Student: The target is a YdhG-like domain-containing protein from Flavobacterium.

Target sequence: MSNPQKIKFKSVADFLKSLPSGEWEIVELLRELIFETVPEVNERLAYNVPFFYRNRRLAFIWPASVPWGNIKEGVALGFMHGNALLEMGAKPGSKVVRIVFKSVAEVDRDLVRQLLYEAVQNDNQFGKA

Starting nanobody: QVQLQESGGGLVQAGGSLRLSCAASGSFSGFLEMGWYRQAPGKEREQVAGIGLFGGTYYADSVKGRFTISRDNDTVYLQMNSLKPEDTAVYYCAAEADSDVKTGEDIAYWGQGTQVTVSS

The predicted pose of the binder on its target:
């Protein structure tokens, strides 16, 4: 598959430097919550945005300023293995779900921790011994 | 573990239309990118179209305006209109890996291919 984006960040640090301040604050808060809640994740760029791996890709952070996220404003926190708390209004069969935050004030830390906890539980199905 | 299954190929007259579908089965998470490649006799496989997680699309110049890729979760479609004899090829569905990858490995799963033949 080709990456149709014209820009390629070399690192998460370069990605962070590219962000408008409003997005930067949201991204840093979400990254903090991810590392606190799931300390074993590996963070790597895909499509110029952070993806978080455990057994497989379980979550991502996609700011509106990076193309191809189909986000008009704010920062998306997304999950690759579904998430029941987000799926209650979603179409059946969707595996990729997300929530968009337009400001730091919109980030409910307890909700985000719950979303991450479920993401880990879902990811466990790929690493079962 | 993951299988991609194409359908919708066949024989069609020039100017006609076909709709290809590809469904994924097995044990997988969501795919970042899915797409269609084709290989004509004696030619290298080329990417025809791609679609990202949230609908960003790519088309080869040779098919722009005639082909439309779309996606519903892990099912990908290619609507092929105004078909030309030059579109004759085996069309392959492809999906990007959903596992931890050290490098920019873009393709992890391939379908077996479906023949599209456009008669003049």
């Amino acid at each position: 598959m080709s990456n149709p984006q014209k820009i390629k960040f070399k690192s998460v640090a370069d990605f962070l430097k590219s962000l408008p301040s409003g997005e930067w604050e949201i991204v840093e808060l979400l990254r903090e919550l991810i590392f606190e809640t799931v300390p074993e994740v590996n963070e790597r760029l895909a499509y110029n945005v952070p993806f978080f791996y455990r057994n497989r890709r379980l979550a991502f952070i996609w700011p509106a300023s990076v193309p191809w996220g189909n986000i008009k404003e704010g920062v998306a926190l997304g999950f690759m293995h579904g998430n029941a708390l987000l799926e209650m209004g979603a179409k059946p069969g969707s595996k990729v779900v997300r929530i968009v935050f337009k400001s730091v004030a919109e980030v409910d830390r307890d909700l985000v921790r719950q979303l991450l906890y479920e993401a880990v539980q879902n990811d466990n199905q790929f690493g079962k011994a | 573990q993951v299988q991609l299954q194409e359908s919708g190929g066949g024989l069609v007259q020039a100017g006609g239309s076909l709709r290809l579908s590809c469904a994924a089965s097995g044990s997988f998470s969501g795919f970042l990118e899915m797409g269609w490649y084709r290989q004509a006799p004696g030619k290298e496989r080329e990417q025809v179209a791609g679609i990202g997680l949230f609908g960003g699309t790519y088309y080869a110049d040779s098919v722009k305006g005639r082909f439309t890729i779309s996606r519903d979760n892990d099912t990908v479609y290619l609507q092929m209109n105004s078909l030309k004899p030059e579109d004759t090829a085996v069309y392959y569905c492809a999906a990007e890996a959903d596992s931890d990858v050290k490098t920019g490995e873009d393709i992890a799963y391939w379908g077996q291919g479906t023949q599209v033949t456009v008669s003049s």

Tutor: All structures and binding outcomes here are computational predictions, not measurements.

Student: Numbering the nanobody sequentially, the first variant has E33I and F54H. Glu33 in CDR1 touches the target's Met1 and hydrogen-bonds to Tyr47, while Phe54 in CDR2 rests against the target's Phe60, Trp62, Gly69, Val96 and Arg98. Would it bind less well than the starting design?

Tutor: Yes, less well, by prediction, and it finds no reliable pose. Losing a hydrogen bond or putting polar histidine into a largely hydrophobic patch could each be responsible. The starting design remains the current lead.

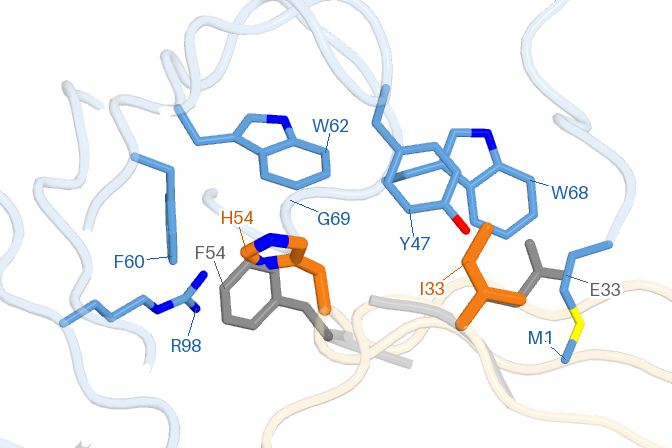
F54H and E33I near the target's Met1, Tyr47, Phe60 and Trp62, with old side chains gray, new ones orange and target residues blue. These views use one predicted model apiece and draw its polar contacts as dashes; the text counts only contacts that most of the models share.

Student: Would you expect F54E with A97W to help engagement? Phe54 occupies that same patch, and the backbone of Ala97 in CDR3 hydrogen-bonds to the target's Arg57.

Tutor: No, it should hinder engagement, and the placement is again uncertain. Burying a charge against aromatic rings is probably costly, though the bulky tryptophan may also crowd CDR3.

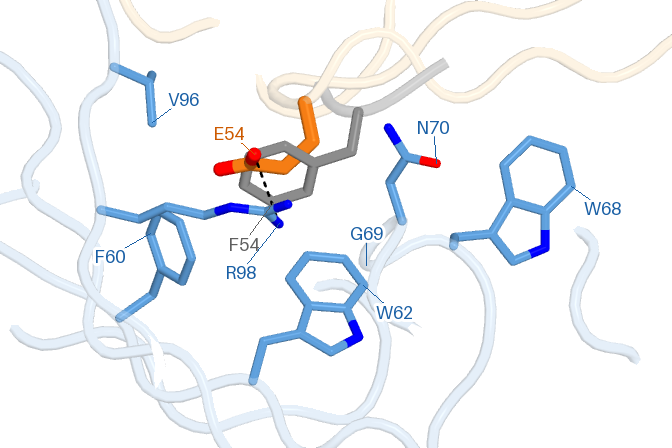
F54E beside the target's Phe60, Trp62, Val96 and Arg98.

Student: State whether L53G with F54L is favourable or unfavourable. Leu53, next to Phe54, contacts the target's Phe60 and Val96.

Tutor: Unfavourable in the prediction, with no trustworthy docking. Glycine removes a hydrophobic side chain and may loosen CDR2, but this pair alone cannot tell us which substitution matters.

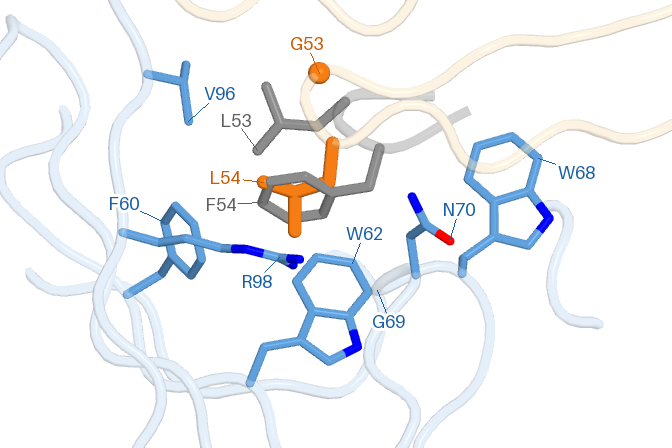
L53G and F54L with the target's Phe60, Trp62 and Val96.

Student: What does F54L with D100P do to binding? Phe54 lies against the target's Phe60 and Trp62, and Asp100 in CDR3 only grazes its Arg44.

Tutor: It strengthens predicted binding, and this variant becomes the current lead. Leu54 retains the target's Phe60, Trp62 and Gly69, and its backbone hydrogen-bonds to Asn70. Pro100 brushes the target's Arg56. The binder's Glu33, Leu53 and Asp98 gain contact with Trp68, Phe51 and Arg57, respectively.

Leucine may fit the patch better, or proline may stiffen CDR3. Since Leu54 is acceptable here, losing Leu53 is the likelier problem in the previous variant.

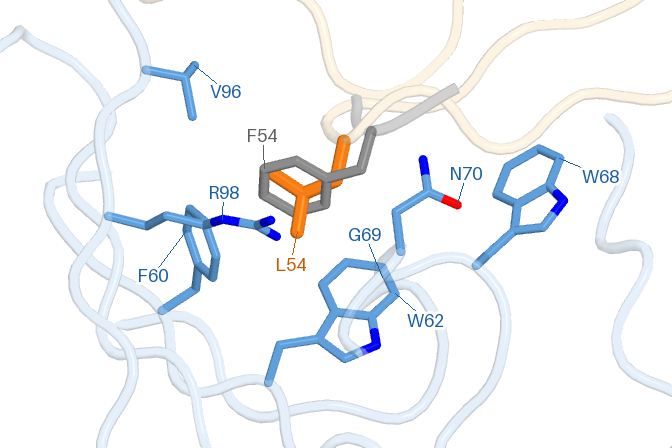
F54L among the target's Phe60, Trp62, Gly69 and Asn70.

Student: Is the binder worse than the current lead after E33A? Glu33 now touches the target's Met1 and Trp68, with a backbone hydrogen bond to Tyr47.

Tutor: No, it is predicted to bind about the same. Ala33 only skims those residues, and the binder's Ala94 loses contact with Met1. The glutamate side chain seems dispensable, which shifts suspicion toward His54 in the first variant, although isoleucine could pose its own problem. The current lead keeps Glu33.

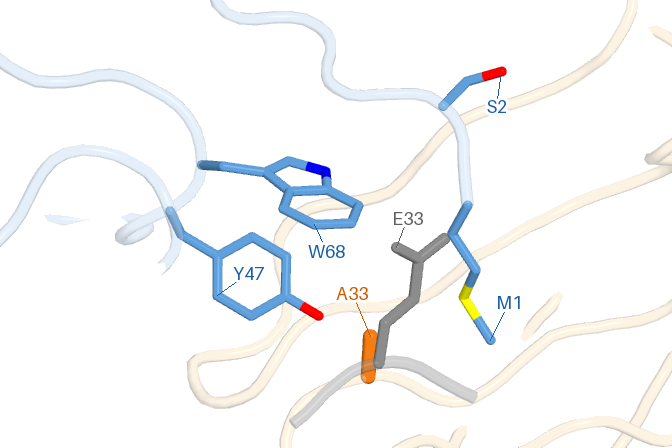
E33A near the target's Met1, Tyr47 and Trp68.

Student: Would a G30Y and S99Q variant bind less well than the current lead? The backbone of Gly30 in CDR1 hydrogen-bonds to the target's Arg57, and Ser99 in CDR3 grazes its Arg56.

Tutor: Yes, it is expected to bind less well, so neither is kept. Tyr30 reaches the target's Met80, Lys95 and Val96, while Gln99 makes only glancing contacts. The binder's Ala97 gains a backbone hydrogen bond to Arg57, but Gly104 loses its bond to Arg44, and Ala94 and Glu96 leave Met1. The new ring may shift the nanobody at CDR3's expense.

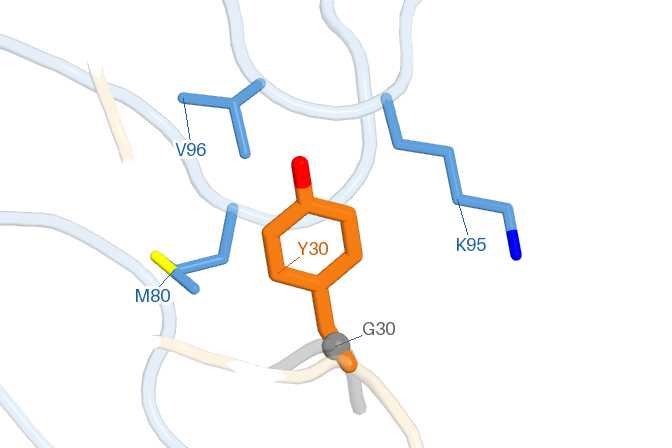
G30Y beside the target's Met80, Lys95 and Val96.

Student: Would you expect T57D to help? Thr57 in CDR2 lightly touches the target's Trp68.

Tutor: No, predicted engagement seems unaffected. Asp57 is just as marginal, and its charge can probably stay in water. Thr57 remains.

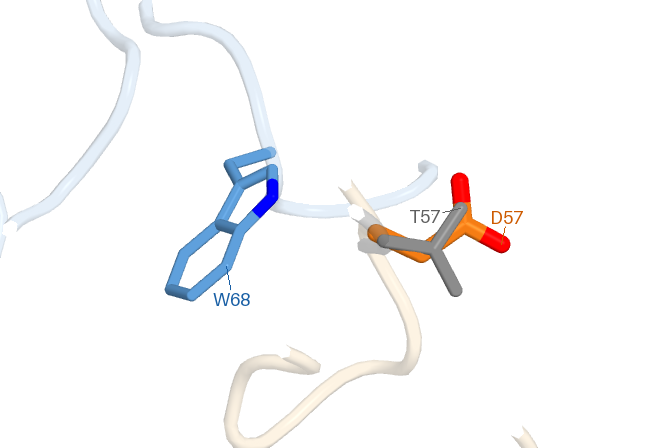
T57D next to the target's Trp68.

Student: Is Y58E with D106L favourable or unfavourable? Tyr58 in CDR2 grazes the target's Trp68, and Asp106 in CDR3 forms a salt bridge with its Arg57.

Tutor: Favourable, as modelled, and both enter the current lead. Leu106 settles against the target's Tyr47, Glu58 brushes Pro4 and Trp68, and the binder's Leu54 gains Arg98. The salt bridge goes, as do binder Asp98's contact with Arg56, its hydrogen bond to the Arg57 backbone, and Gly104's bond to Arg44. Hydrophobic contact may outweigh exposed polar interactions, but neither substitution can be credited alone.

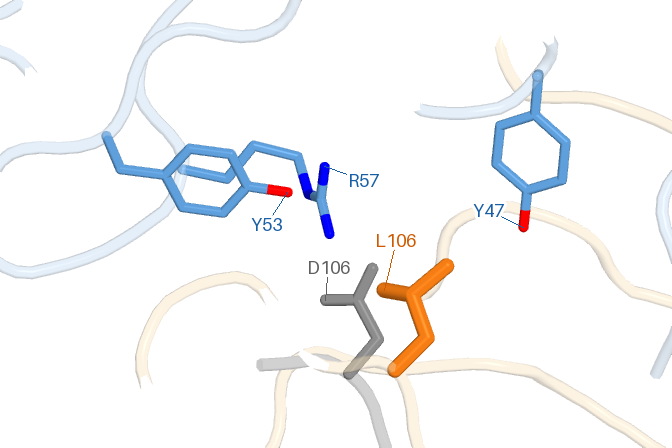
D106L with the target's Tyr47, Tyr53 and Arg57.

Student: What does G35Q with D98N do? Gly35 in CDR1 is in faint contact with the target's Met1, and Asp98 in CDR3 lies against its Arg57, forming a salt bridge.

Tutor: It greatly weakens predicted binding, leaving no dependable pose. Asparagine keeps aspartate's shape but lacks the charge that pairs with arginine. Glutamine might also be too large for a position built around glycine. Both are dropped.

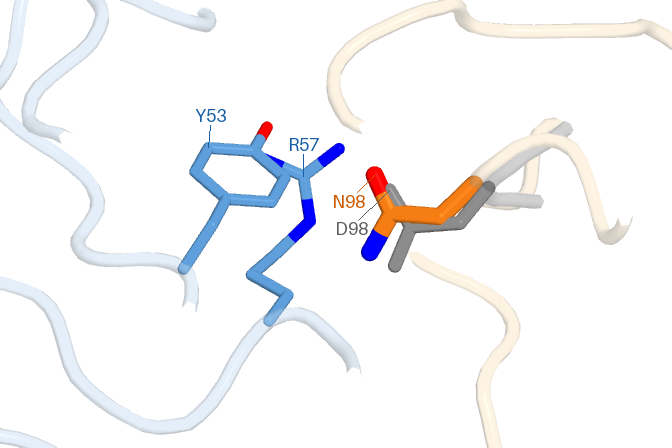
D98N near the target's Tyr53 and Arg57.

Student: Is the binder worse after S29I and A108N? Ser29 in CDR1 rests against the target's Arg56, while Ala108 in CDR3 has no consistent contact.

Tutor: Yes, it binds worse in the prediction. Ile29 only skims the target's Arg57. Asn108 reaches Met1 and the binder's Phe28 meets Lys95, but framework Asp74 loses its salt bridge to Lys95, and Leu106 leaves Tyr47. A branched side chain at 29 may displace CDR1, though Asn108 could contribute. The current lead stands.

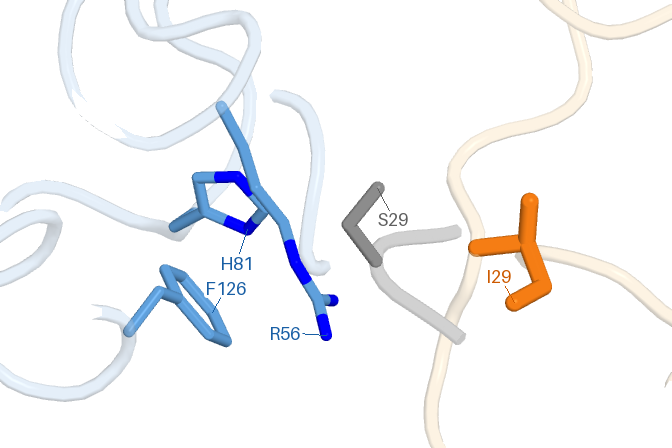
S29I with the target's Arg56, His81 and Phe126.

Student: Would the G30F variant bind less well? In the current lead, Gly30 has no persistent contact with the target.

Tutor: Yes, predicted binding is weaker. Phe30 meets the target's Met80 and Val96, but the binder's Leu54 loses Arg98, and framework Asn73 loses its hydrogen bonds to the backbone of Gly93 and Lys95. As with tyrosine, a ring here seems to gain local contact by disturbing the fit elsewhere. Gly30 stays.

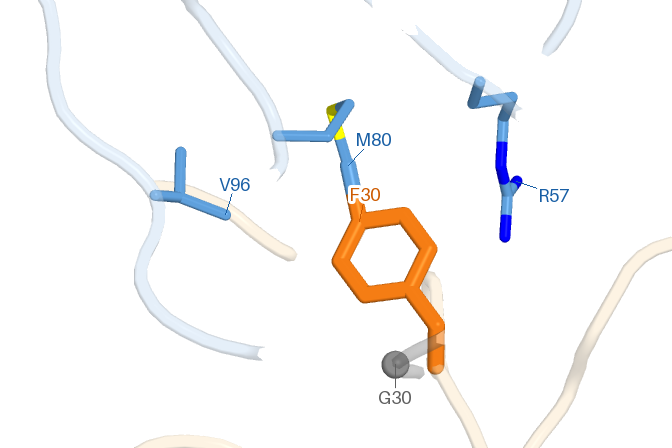
G30F beside the target's Arg57, Met80 and Val96.

Student: Would you expect F28N to help? Phe28 in CDR1 makes no lasting contact with the target.

Tutor: No, it should hinder engagement. Yet Asn28 touches the target's Arg56 and forms a backbone hydrogen bond with it, and the binder's Glu96 gains Tyr47. The contacts don't explain the result. Perhaps Phe28, which is retained, supports the shape of CDR1.

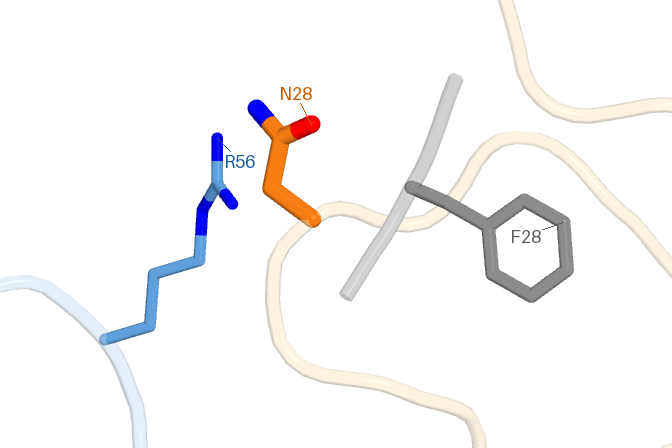
F28N next to the target's Arg56.

Student: State whether G50S is favourable or unfavourable. Gly50 in CDR2 just brushes the target's Trp68.

Tutor: Strongly favourable in the prediction, and it joins the current lead. Ser50 itself only grazes the target's Pro4 and Trp68. The binder's Leu32 trades Arg57 for Met80, Asp98 regains Arg56 and its hydrogen bond to the Arg57 backbone, and Leu106 leaves Tyr47. The benefit looks indirect: serine may steady the base of CDR2 and reseat the neighbouring loops.

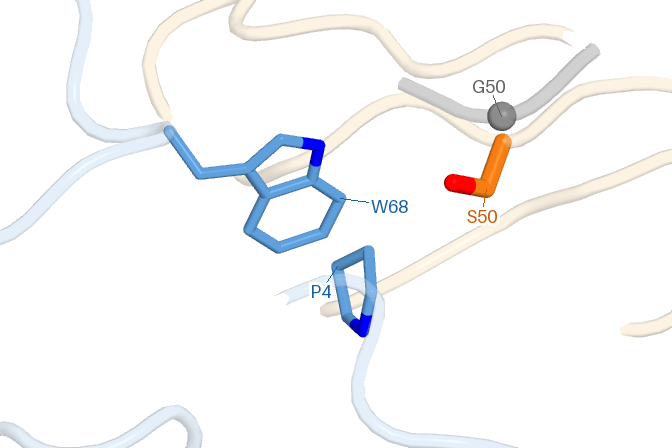
G50S near the target's Pro4 and Trp68.

Student: What does I51P with S99D do to binding? Ile51 in CDR2 grazes the target's Trp68, and Ser99 grazes its Arg56.

Tutor: It sharply weakens predicted binding, and no convincing pose emerges. Aspartate near arginine sounds reasonable, so I suspect proline, which lacks a backbone hydrogen-bond donor and may distort the strand entering CDR2. The pair doesn't isolate that effect, and neither is kept.

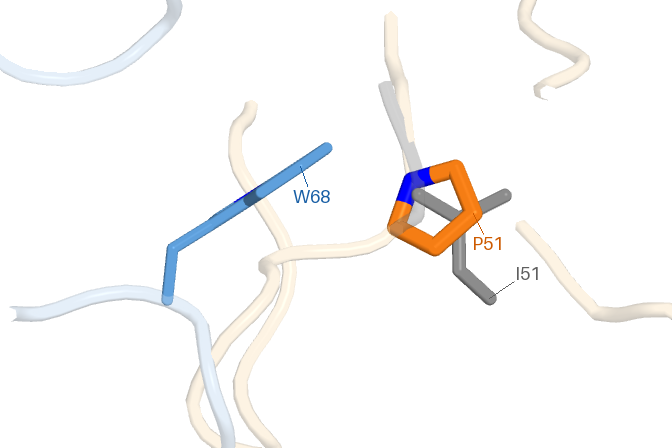
I51P beside the target's Trp68.

Student: Is the binder worse after S29G and D98Y? Ser29 contacts the target's Arg56 and Phe126. Asp98 lies against its Arg56 and Arg57, with both a salt bridge to Arg57 and a hydrogen bond to that residue's backbone.

Tutor: Yes, it is predicted to bind far worse, with no credible placement. Tyrosine removes the charge and adds bulk, while glycine may loosen CDR1. Both variants replacing Asp98 fare very poorly, suggesting it is an anchor, although each carries another substitution.

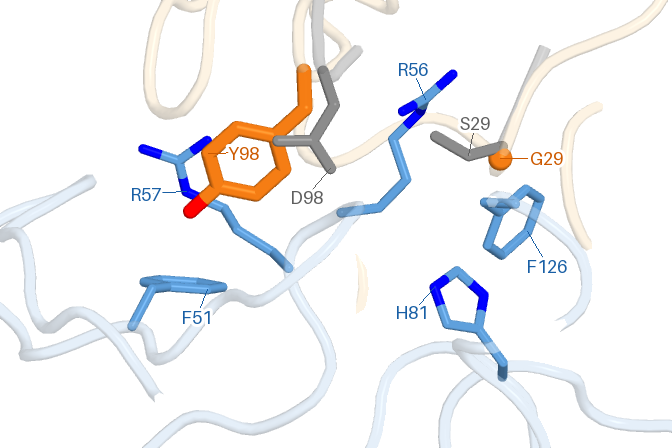
D98Y and S29G with the target's Arg56, Arg57 and Phe126.

Student: Which design is best overall?

Tutor: The one carrying G50S, F54L, Y58E, D100P and D106L. It is predicted to bind far better than the start, with a confidently modelled interface.

Final sequence: QVQLQESGGGLVQAGGSLRLSCAASGSFSGFLEMGWYRQAPGKEREQVASIGLLGGTEYADSVKGRFTISRDNDTVYLQMNSLKPEDTAVYYCAAEADSPVKTGELIAYWGQGTQVTVSS

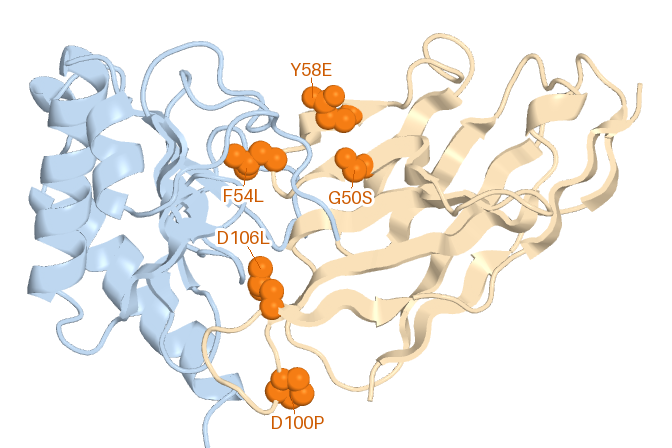
The final complex, with the target pale blue, the binder pale orange and side chains that differ from the start as orange spheres.

Student: What does this target want from a binder?

Tutor: The predictions favour hydrophobic side chains at binder positions 53 and 54, here leucines, against the target's Phe51, Phe60, Trp62 and Val96, with Leu32 covering Tyr47, Phe51 and Met80. They favour aspartate at 98, facing the target's Arg56 and Arg57, with leucine at 106 alongside. Framework Asn73 and Asp74 supply polar partners for the target's Gly93 and Lys95.

Serine is preferred to glycine at binder position 50, and Phe28, Ser29 and Gly30 are best left alone. Position 33 tolerates alanine, and 57 aspartate.

The predictions argue against aromatic rings at 30 and, less firmly because the substitutions come in pairs, against polar residues at 54, glycine at 53, proline at 51 and losing the charge at 98. They favour preserving the fit of the whole interface over adding contacts at one spot.